Substitutions in a nanobody designed against TssL

The target was the long form of the type VI secretion system protein TssL from Gammaproteobacteria.

Target sequence, possibly a single domain: RIQVTAESRVEAIDRPAVQPRVIERPRLARFLADDIKAQRVAVEDAVDRSVVTIRGDELFASASASVRDEFQPLLLRIADALRKVKGQVLVTGHSDNRPIATLRYPSNWKLSQARAQEVADLLGATTGDAGRFTAEGRSDTEPVATNASAEGRARNRRVEITVFAEGAQ

Starting nanobody, numbered sequentially along the chain: QVQLQESGGGLVQAGGSLRLSCAVSGITRPINSFYWYRQAPGKQRELVAIIFRSGLTYYADSAKGRFTISRDNTKNTVYLQMDNLKPEDTAVYYCNASVEATHYWGQGTQVTVSS

Here is the predicted structure of the unmutated complex.
């Protein structure tokens, strides 16, 4: 993107050895190294955001938005990592392309929204900053793998936790 | 109809103890998690402690070492034992129970800690 690397340009003034407009990256991977090695999460630290991805089949039983007890400690560790970085957080829920319709969740939109909301609520409560978090369901509109195979569908069933760099744009 | 009833609040002197209880009625499914929150006048509601169905607990920094959350699944009841109370613990305390990703709230119980 635009001047990620520093560029010399200063003239004027004593304060302006102004660093180039550097986006303060919300680097999460180093705080979650053990979870990454254990393949409980994937983390991508990009220039303008950091994305934590968790498989939905690990967090939830089928057609459920209730987090499995064995994965509560993972969410608590993610909350601890989030306290160490700045930036607004978006939690998104994602499904594969197979429609669901239960009384509780009549569509993939409703299930993915409920899953995102449950995760965001726990993170907001345990970080003490509920206003930092927004939750959105995305249904099957943002696949990361083919829906034609079981493995691709499993990769699409996921929750993403995105921290946006402060000062970006 | 799911109802949560808090009890055990009141007035206590600094250094004292209180035990809050919250009983859940009208439920046919297991309760996943219990939470205690509190809200002091003019402040935002804040988490105090969580107990998950597995027995795993979480405590906010302000509560750690002084408060203990526990649950009795046969009575669908959560407790908060509060020891070494300080004036800054004065707040309305709310229980919250999670059932199948639905969160139910009690009406709150007042805890007042005087110096």
């Amino acid at each position: 993107r635009i001047q990620v690397t520093a560029e010399s340009r200063v003239e004027a003034i004593d304060r302006p050895a102004v660093q180039p407009r550097v986006i303060e990256r919300p680097r999460l991977a180093r705080f979650l190294a053990d979870d990454i090695k254990a393949q409980r999460v994937a983390v991508e630290d990009a220039v303008d955001r950091s994305v934590v991805t968790i498989r939905g089949d690990e967090l939830f039983a089928s057609a459920s938005a209730s987090v499995r007890d064995e994965f509560q400690p993972l969410l608590l560790r993610i909350a601890d990592a989030l306290r160490k970085v700045k930036g607004q957080v978006l939690v998104t829920g994602h499904s594969d392309n197979r429609p669901i319709a239960t009384l509780r969740y009549p569509s993939n939109w409703k299930l993915s929204q409920a899953r995102a909301q449950e995760v965001a609520d726990l993170l907001g409560a345990t970080t003490g900053d509920a206003g930092r978090f927004t939750a959105e369901g995305r249904s099957d509109t943002e696949p990361v793998a083919t829906n034609a195979s079981a493995e691709g569908r499993a990769r699409n069933r996921r929750v993403e936790i995105t921290v946006f760099a402060e000062g970006a744009q | 109809q799911v109802q949560l009833q808090e009890s055990g609040g009141g007035l206590v002197q600094a250094g004292g103890s209180l035990r809050l209880s919250c009983a859940v009625s009208g439920i046919t499914r297991p309760i996943n998690s219990f939470y205690w929150y509190r809200q002091a006048p003019g402040k935002q509601r804040e988490l105090v402690a969580i107990i998950f169905r597995s027995g795993l607990t979480y405590y906010a920094d302000s509560a750690k070492g002084r408060f203990t959350i526990s649950r009795d699944n046969t009575k669908n009841t959560v407790y908060l034992q509060m020891d070494n109370l300080k004036p800054e613990d004065t707040a309305v305390y709310y229980c919250n129970a999670s059932v199948e990703a639905t969160h139910y709230w009690g009406q709150g119980t007042q805890v007042t800690v005087s110096s």

All structures and changes in binding were computed, and none was confirmed by measurement.

According to the structural model, V99->E + E100->D increased binding over the starting design. The shorter D100 kept the backbone hydrogen bond to target R104, lay against that arginine in a salt bridge, and hydrogen-bonded to target S64. E99 only grazed R104, where valine had made no steady contact. Acidic side chains plausibly suited this basic spot, though neither substitution was isolated. The mutant became the incumbent.

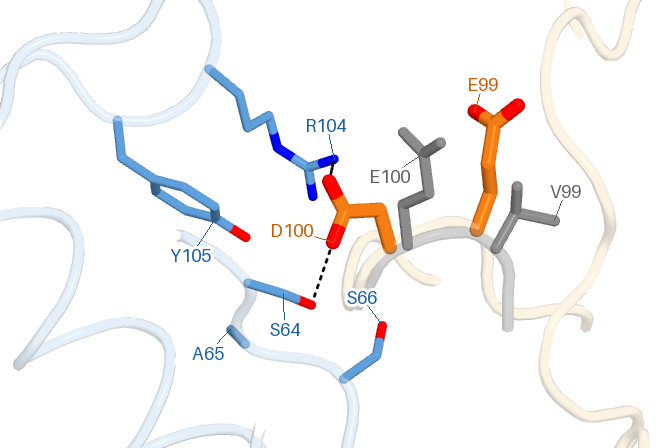
V99->E + E100->D near target S64 and R104, with old side chains gray, new ones orange and target residues blue. Dashes in these pictures mark polar contacts in a single prediction; some don't hold up in repeat predictions, and the text doesn't count them.

For the F52->L + L56->D mutant, predicted binding strength shrank sharply. In the binder's CDR2, F52 had rested against target Q72 and L56 against target P73. The mutant could not be placed reliably, so a cost from putting charge beside the nonpolar proline was only an inference. The incumbent stayed.

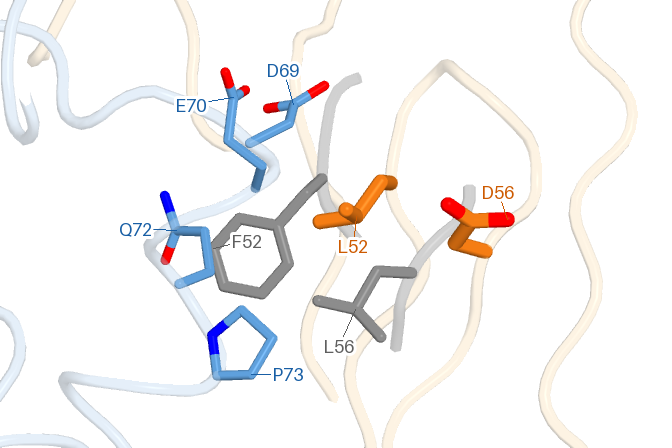
F52->L + L56->D beside target Q72 and P73.

In the S54->K + A101->M mutant, modelled recognition of the target was far poorer than in the incumbent. Binder S54 had hydrogen-bonded to target D69, while A101 in CDR3 had touched target A65 and E118. Long side chains may have crowded these sites, but no dependable complex emerged, and both were dropped.

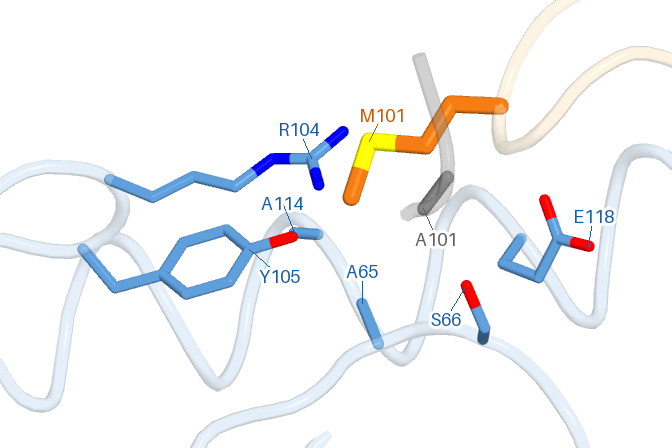
A101->M among target A65, S66 and E118.

After S54->L + L56->Y, the expected affinity was much lower. Leucine removed the hydroxyl beside target D69, and tyrosine added bulk beside target P73. Either might have hurt, but the mutant's placement was uncertain. Neither was kept.

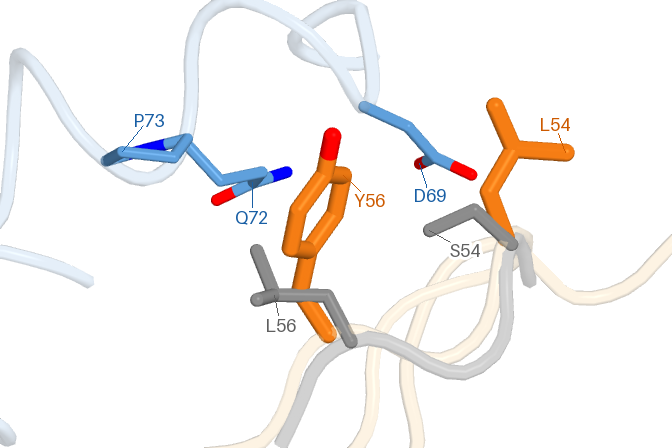
S54->L + L56->Y near target D69, Q72 and P73.

According to the model, S33->R + T102->V increased binding. S33 in CDR1 had lacked a steady partner, whereas R33 formed a salt bridge with target E118, hydrogen-bonded to target Q72 and lay against target L122. V102 gave up threonine's hydrogen bond to target R104. Arginine's reach and charge probably outweighed that loss, and both substitutions were carried forward.

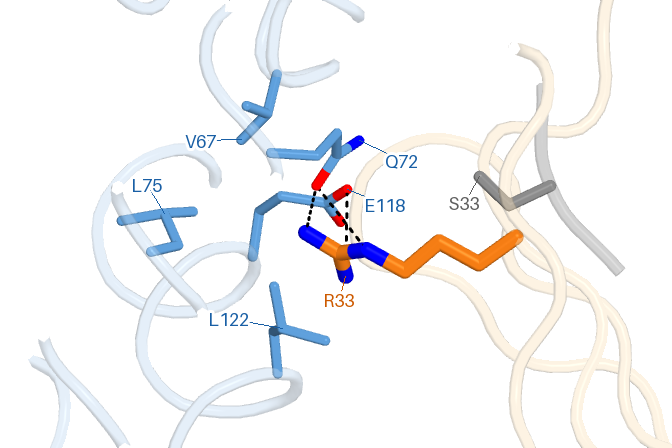
S33->R among target Q72, E118 and L122.

For the R29->K + A101->G mutant, computed binding strength grew. K29 no longer leaned on target R104, although the like charges stayed close. G101 lost alanine's contacts with target Q117 and E118 and only brushed the surface. Elsewhere, binder S98 gained a hydrogen bond to E118, and binder N32 traded its bond to E118 for bonds to target Q72 and the V67 backbone. Glycine may have let the loops settle differently. This mutant became the incumbent.

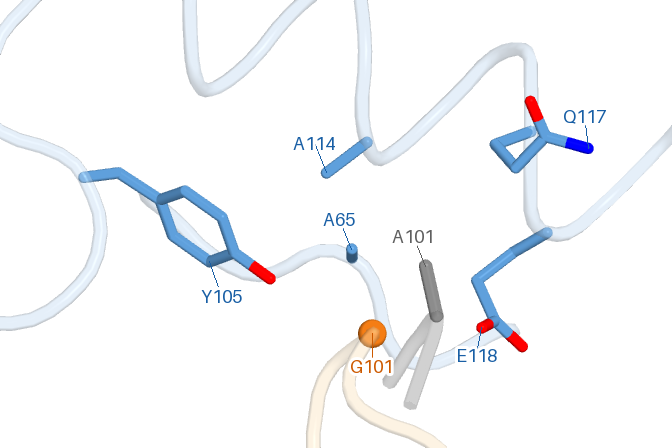
A101->G near target A65, Q117 and E118.

In the N32->M + F52->R mutant, predicted recognition was far poorer than in the incumbent. Methionine lacked the hydrogen-bonding amide of N32, and arginine put charge where F52 now touched target Q72, L76 and L122. No trustworthy complex was available to check either explanation, and the pair was discarded.

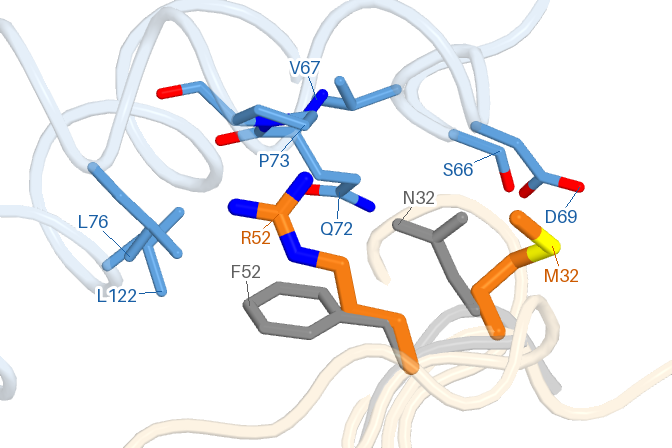
N32->M + F52->R laid onto the earlier design's pose, near target V67, Q72 and L76.

After N32->T + F52->T, the modelled affinity was much lower. Threonine was perhaps too short to replace either the amide beside target V67 and Q72 or the ring against the target's leucines. The binding geometry was unresolved, and the incumbent stood.

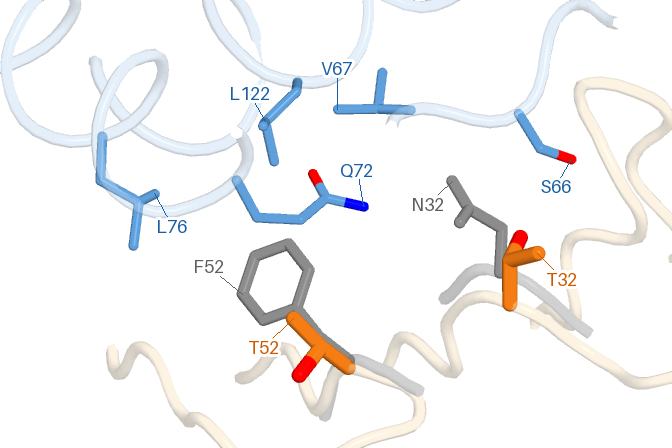
N32->T + F52->T laid onto the earlier design's pose, near target Q72, L76 and L122.

According to the model, R33->D + D100->K greatly decreased binding. Both reversed a charge, putting an acid where R33 had paired with target E118 and a base where D100 had met target R104. Repulsion was a reasonable inference, although the mutant had no reliable placement. It was set aside.

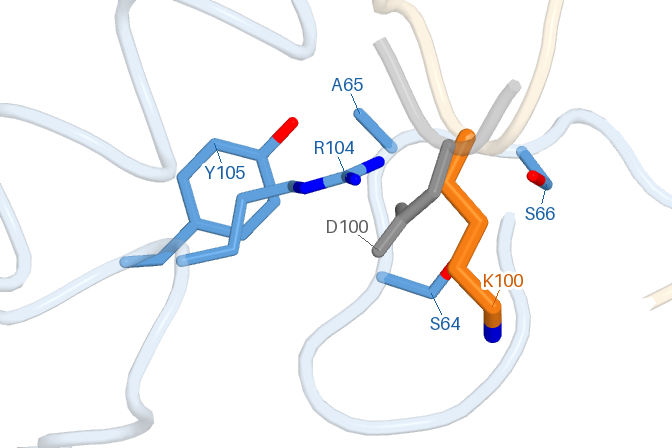
D100->K laid onto the earlier design's pose, near target S64, R104 and Y105.

For the F52->W + G101->R mutant, predicted binding strength fell steeply. Tryptophan enlarged the ring beside target L76 and L122, and arginine needed room where glycine had skimmed target A65, Y105 and E118. Crowding was possible, but no credible complex showed it. The incumbent remained.

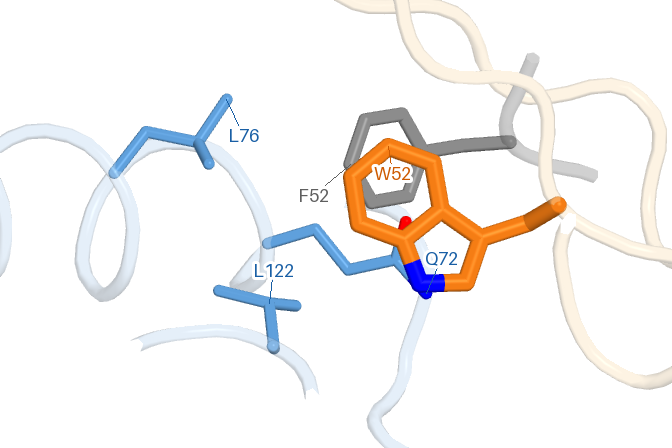
F52->W beside target Q72, L76 and L122.

In the F52->Y + D100->E mutant, computed recognition was far poorer than in the incumbent. Both changes were conservative, adding a hydroxyl near the target's leucines and lengthening the acid near target S64 and R104. With the pose uncertain, contacts could not explain so large a loss. Neither was retained.

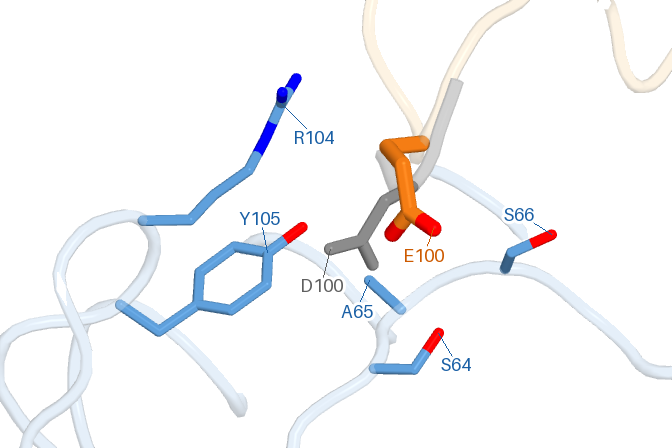
D100->E near target S64, A65 and R104.

After N32->I + R33->L, the expected affinity was much lower. I32 still touched target S66 but lost the hydrogen bonds to target V67 and Q72. L33 hardly reached target E118 and L122, and the salt bridge was gone. New contacts from CDR2 apparently could not make up for these polar bonds, and the incumbent held.

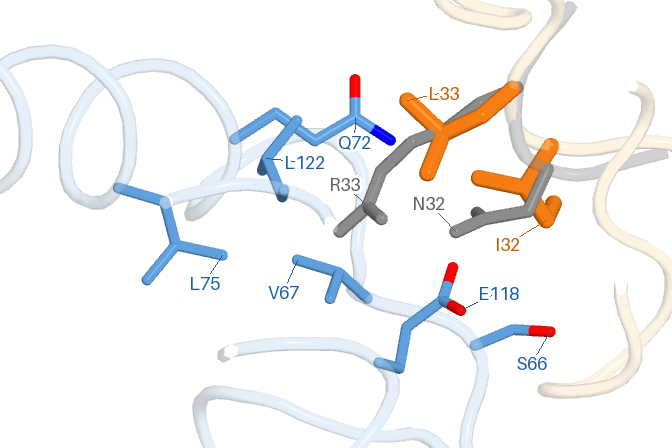
N32->I + R33->L among target S66, Q72, E118 and L122.

According to the model, N32->V + L56->D decreased binding markedly. Valine removed the amide near target Q72, and aspartate replaced the nonpolar contact with target P73. No dependable pose emerged, the two effects could not be separated, and both substitutions were dropped.

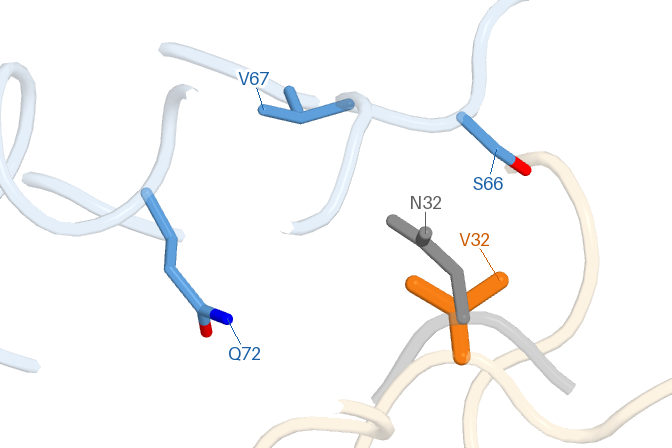
N32->V beside target S66, V67 and Q72.

For the D100->E + H103->Q mutant, predicted binding strength shrank. E100 still engaged the target's loops, hydrogen-bonding to S64, S66 and Y105, but binder E99 lost its backbone bond to target R104. Q103 exchanged histidine's hydrogen bond to target E118 for one to target D121. The contacts did not clearly explain the decline, and the incumbent stayed. The loss was milder than with F52->Y + D100->E, suggesting that tyrosine had contributed there.

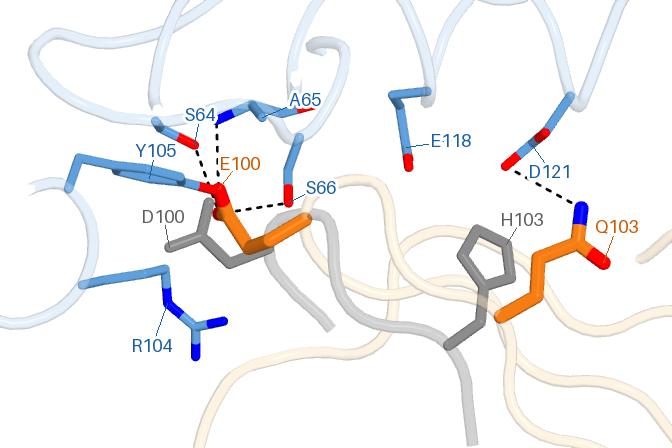
D100->E + H103->Q near target S64, R104, E118 and D121.

In the R33->E + V102->G mutant, modelled recognition was far poorer than in the incumbent. E33 put a negative charge beside target E118 in place of the salt bridge, and neighbouring binder N32 lost its bonds to target V67 and Q72. G102 retained little of the contact valine had by then made with target R104. Repulsion probably contributed, and the mutant was discarded.

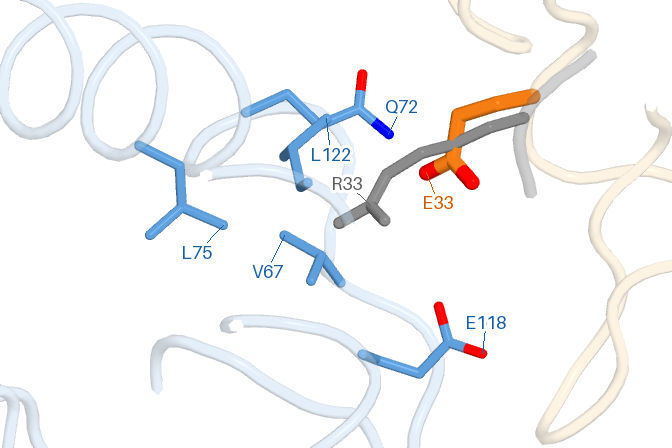
R33->E among target Q72, E118 and L122.

After Y58->R + D100->F, the computed affinity was much lower. Binder Y58 had covered target L76 and T126 and hydrogen-bonded to the T126 backbone. Arginine may have fitted that patch poorly, while phenylalanine removed the acid near target R104. The mutant could not be positioned with confidence and was not kept.

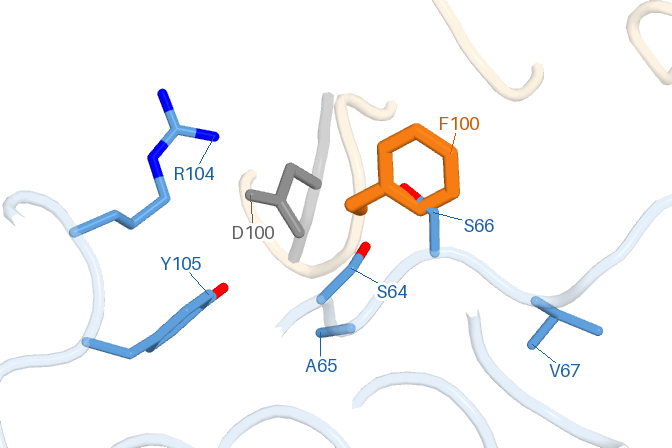
D100->F laid onto the earlier design's pose, near target S64, R104 and Y105.

The best design carried R29->K + S33->R + V99->E + E100->D + A101->G + T102->V. It was predicted to bind far better than the start, with a confidently modelled interface.

Its sequence: QVQLQESGGGLVQAGGSLRLSCAVSGITKPINRFYWYRQAPGKQRELVAIIFRSGLTYYADSAKGRFTISRDNTKNTVYLQMDNLKPEDTAVYYCNASEDGVHYWGQGTQVTVSS

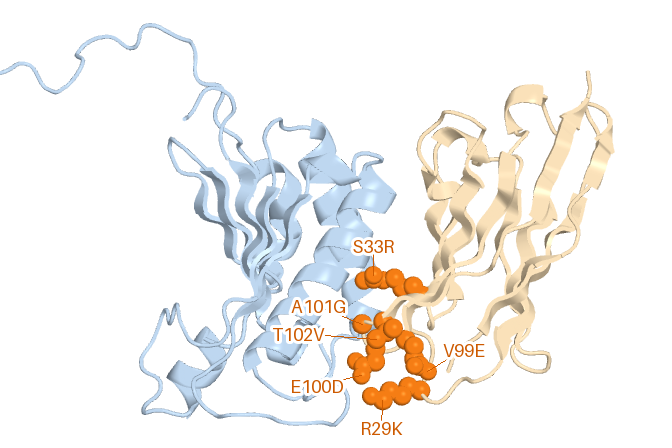
The final complex, with the target pale blue, the binder pale orange and side chains that differ from the start as orange spheres.

The predictions favored complementary charges, with binder R33 against target E118, binder E99 and D100 beside target R104, and binder R53, which was never varied, against target D69. They also favored asparagine at binder position 32 for hydrogen bonds to target V67 and Q72, while binder S98 and H103 gave E118 further polar partners. Binder F52, L56, Y58 and the unvaried L47 supplied aromatic and aliphatic cover for the target's helical surface at P73, L76, L122, A125 and T126. Small residues appeared to suit binder positions 54 and 101.

The predictions disfavored mutants that reversed the charge at binder position 33 or 100, replaced N32 or F52, put charge at 56 or 58, or added bulk at 54 or 101. Because every substitution was tried with a partner, each single-position preference remained an inference.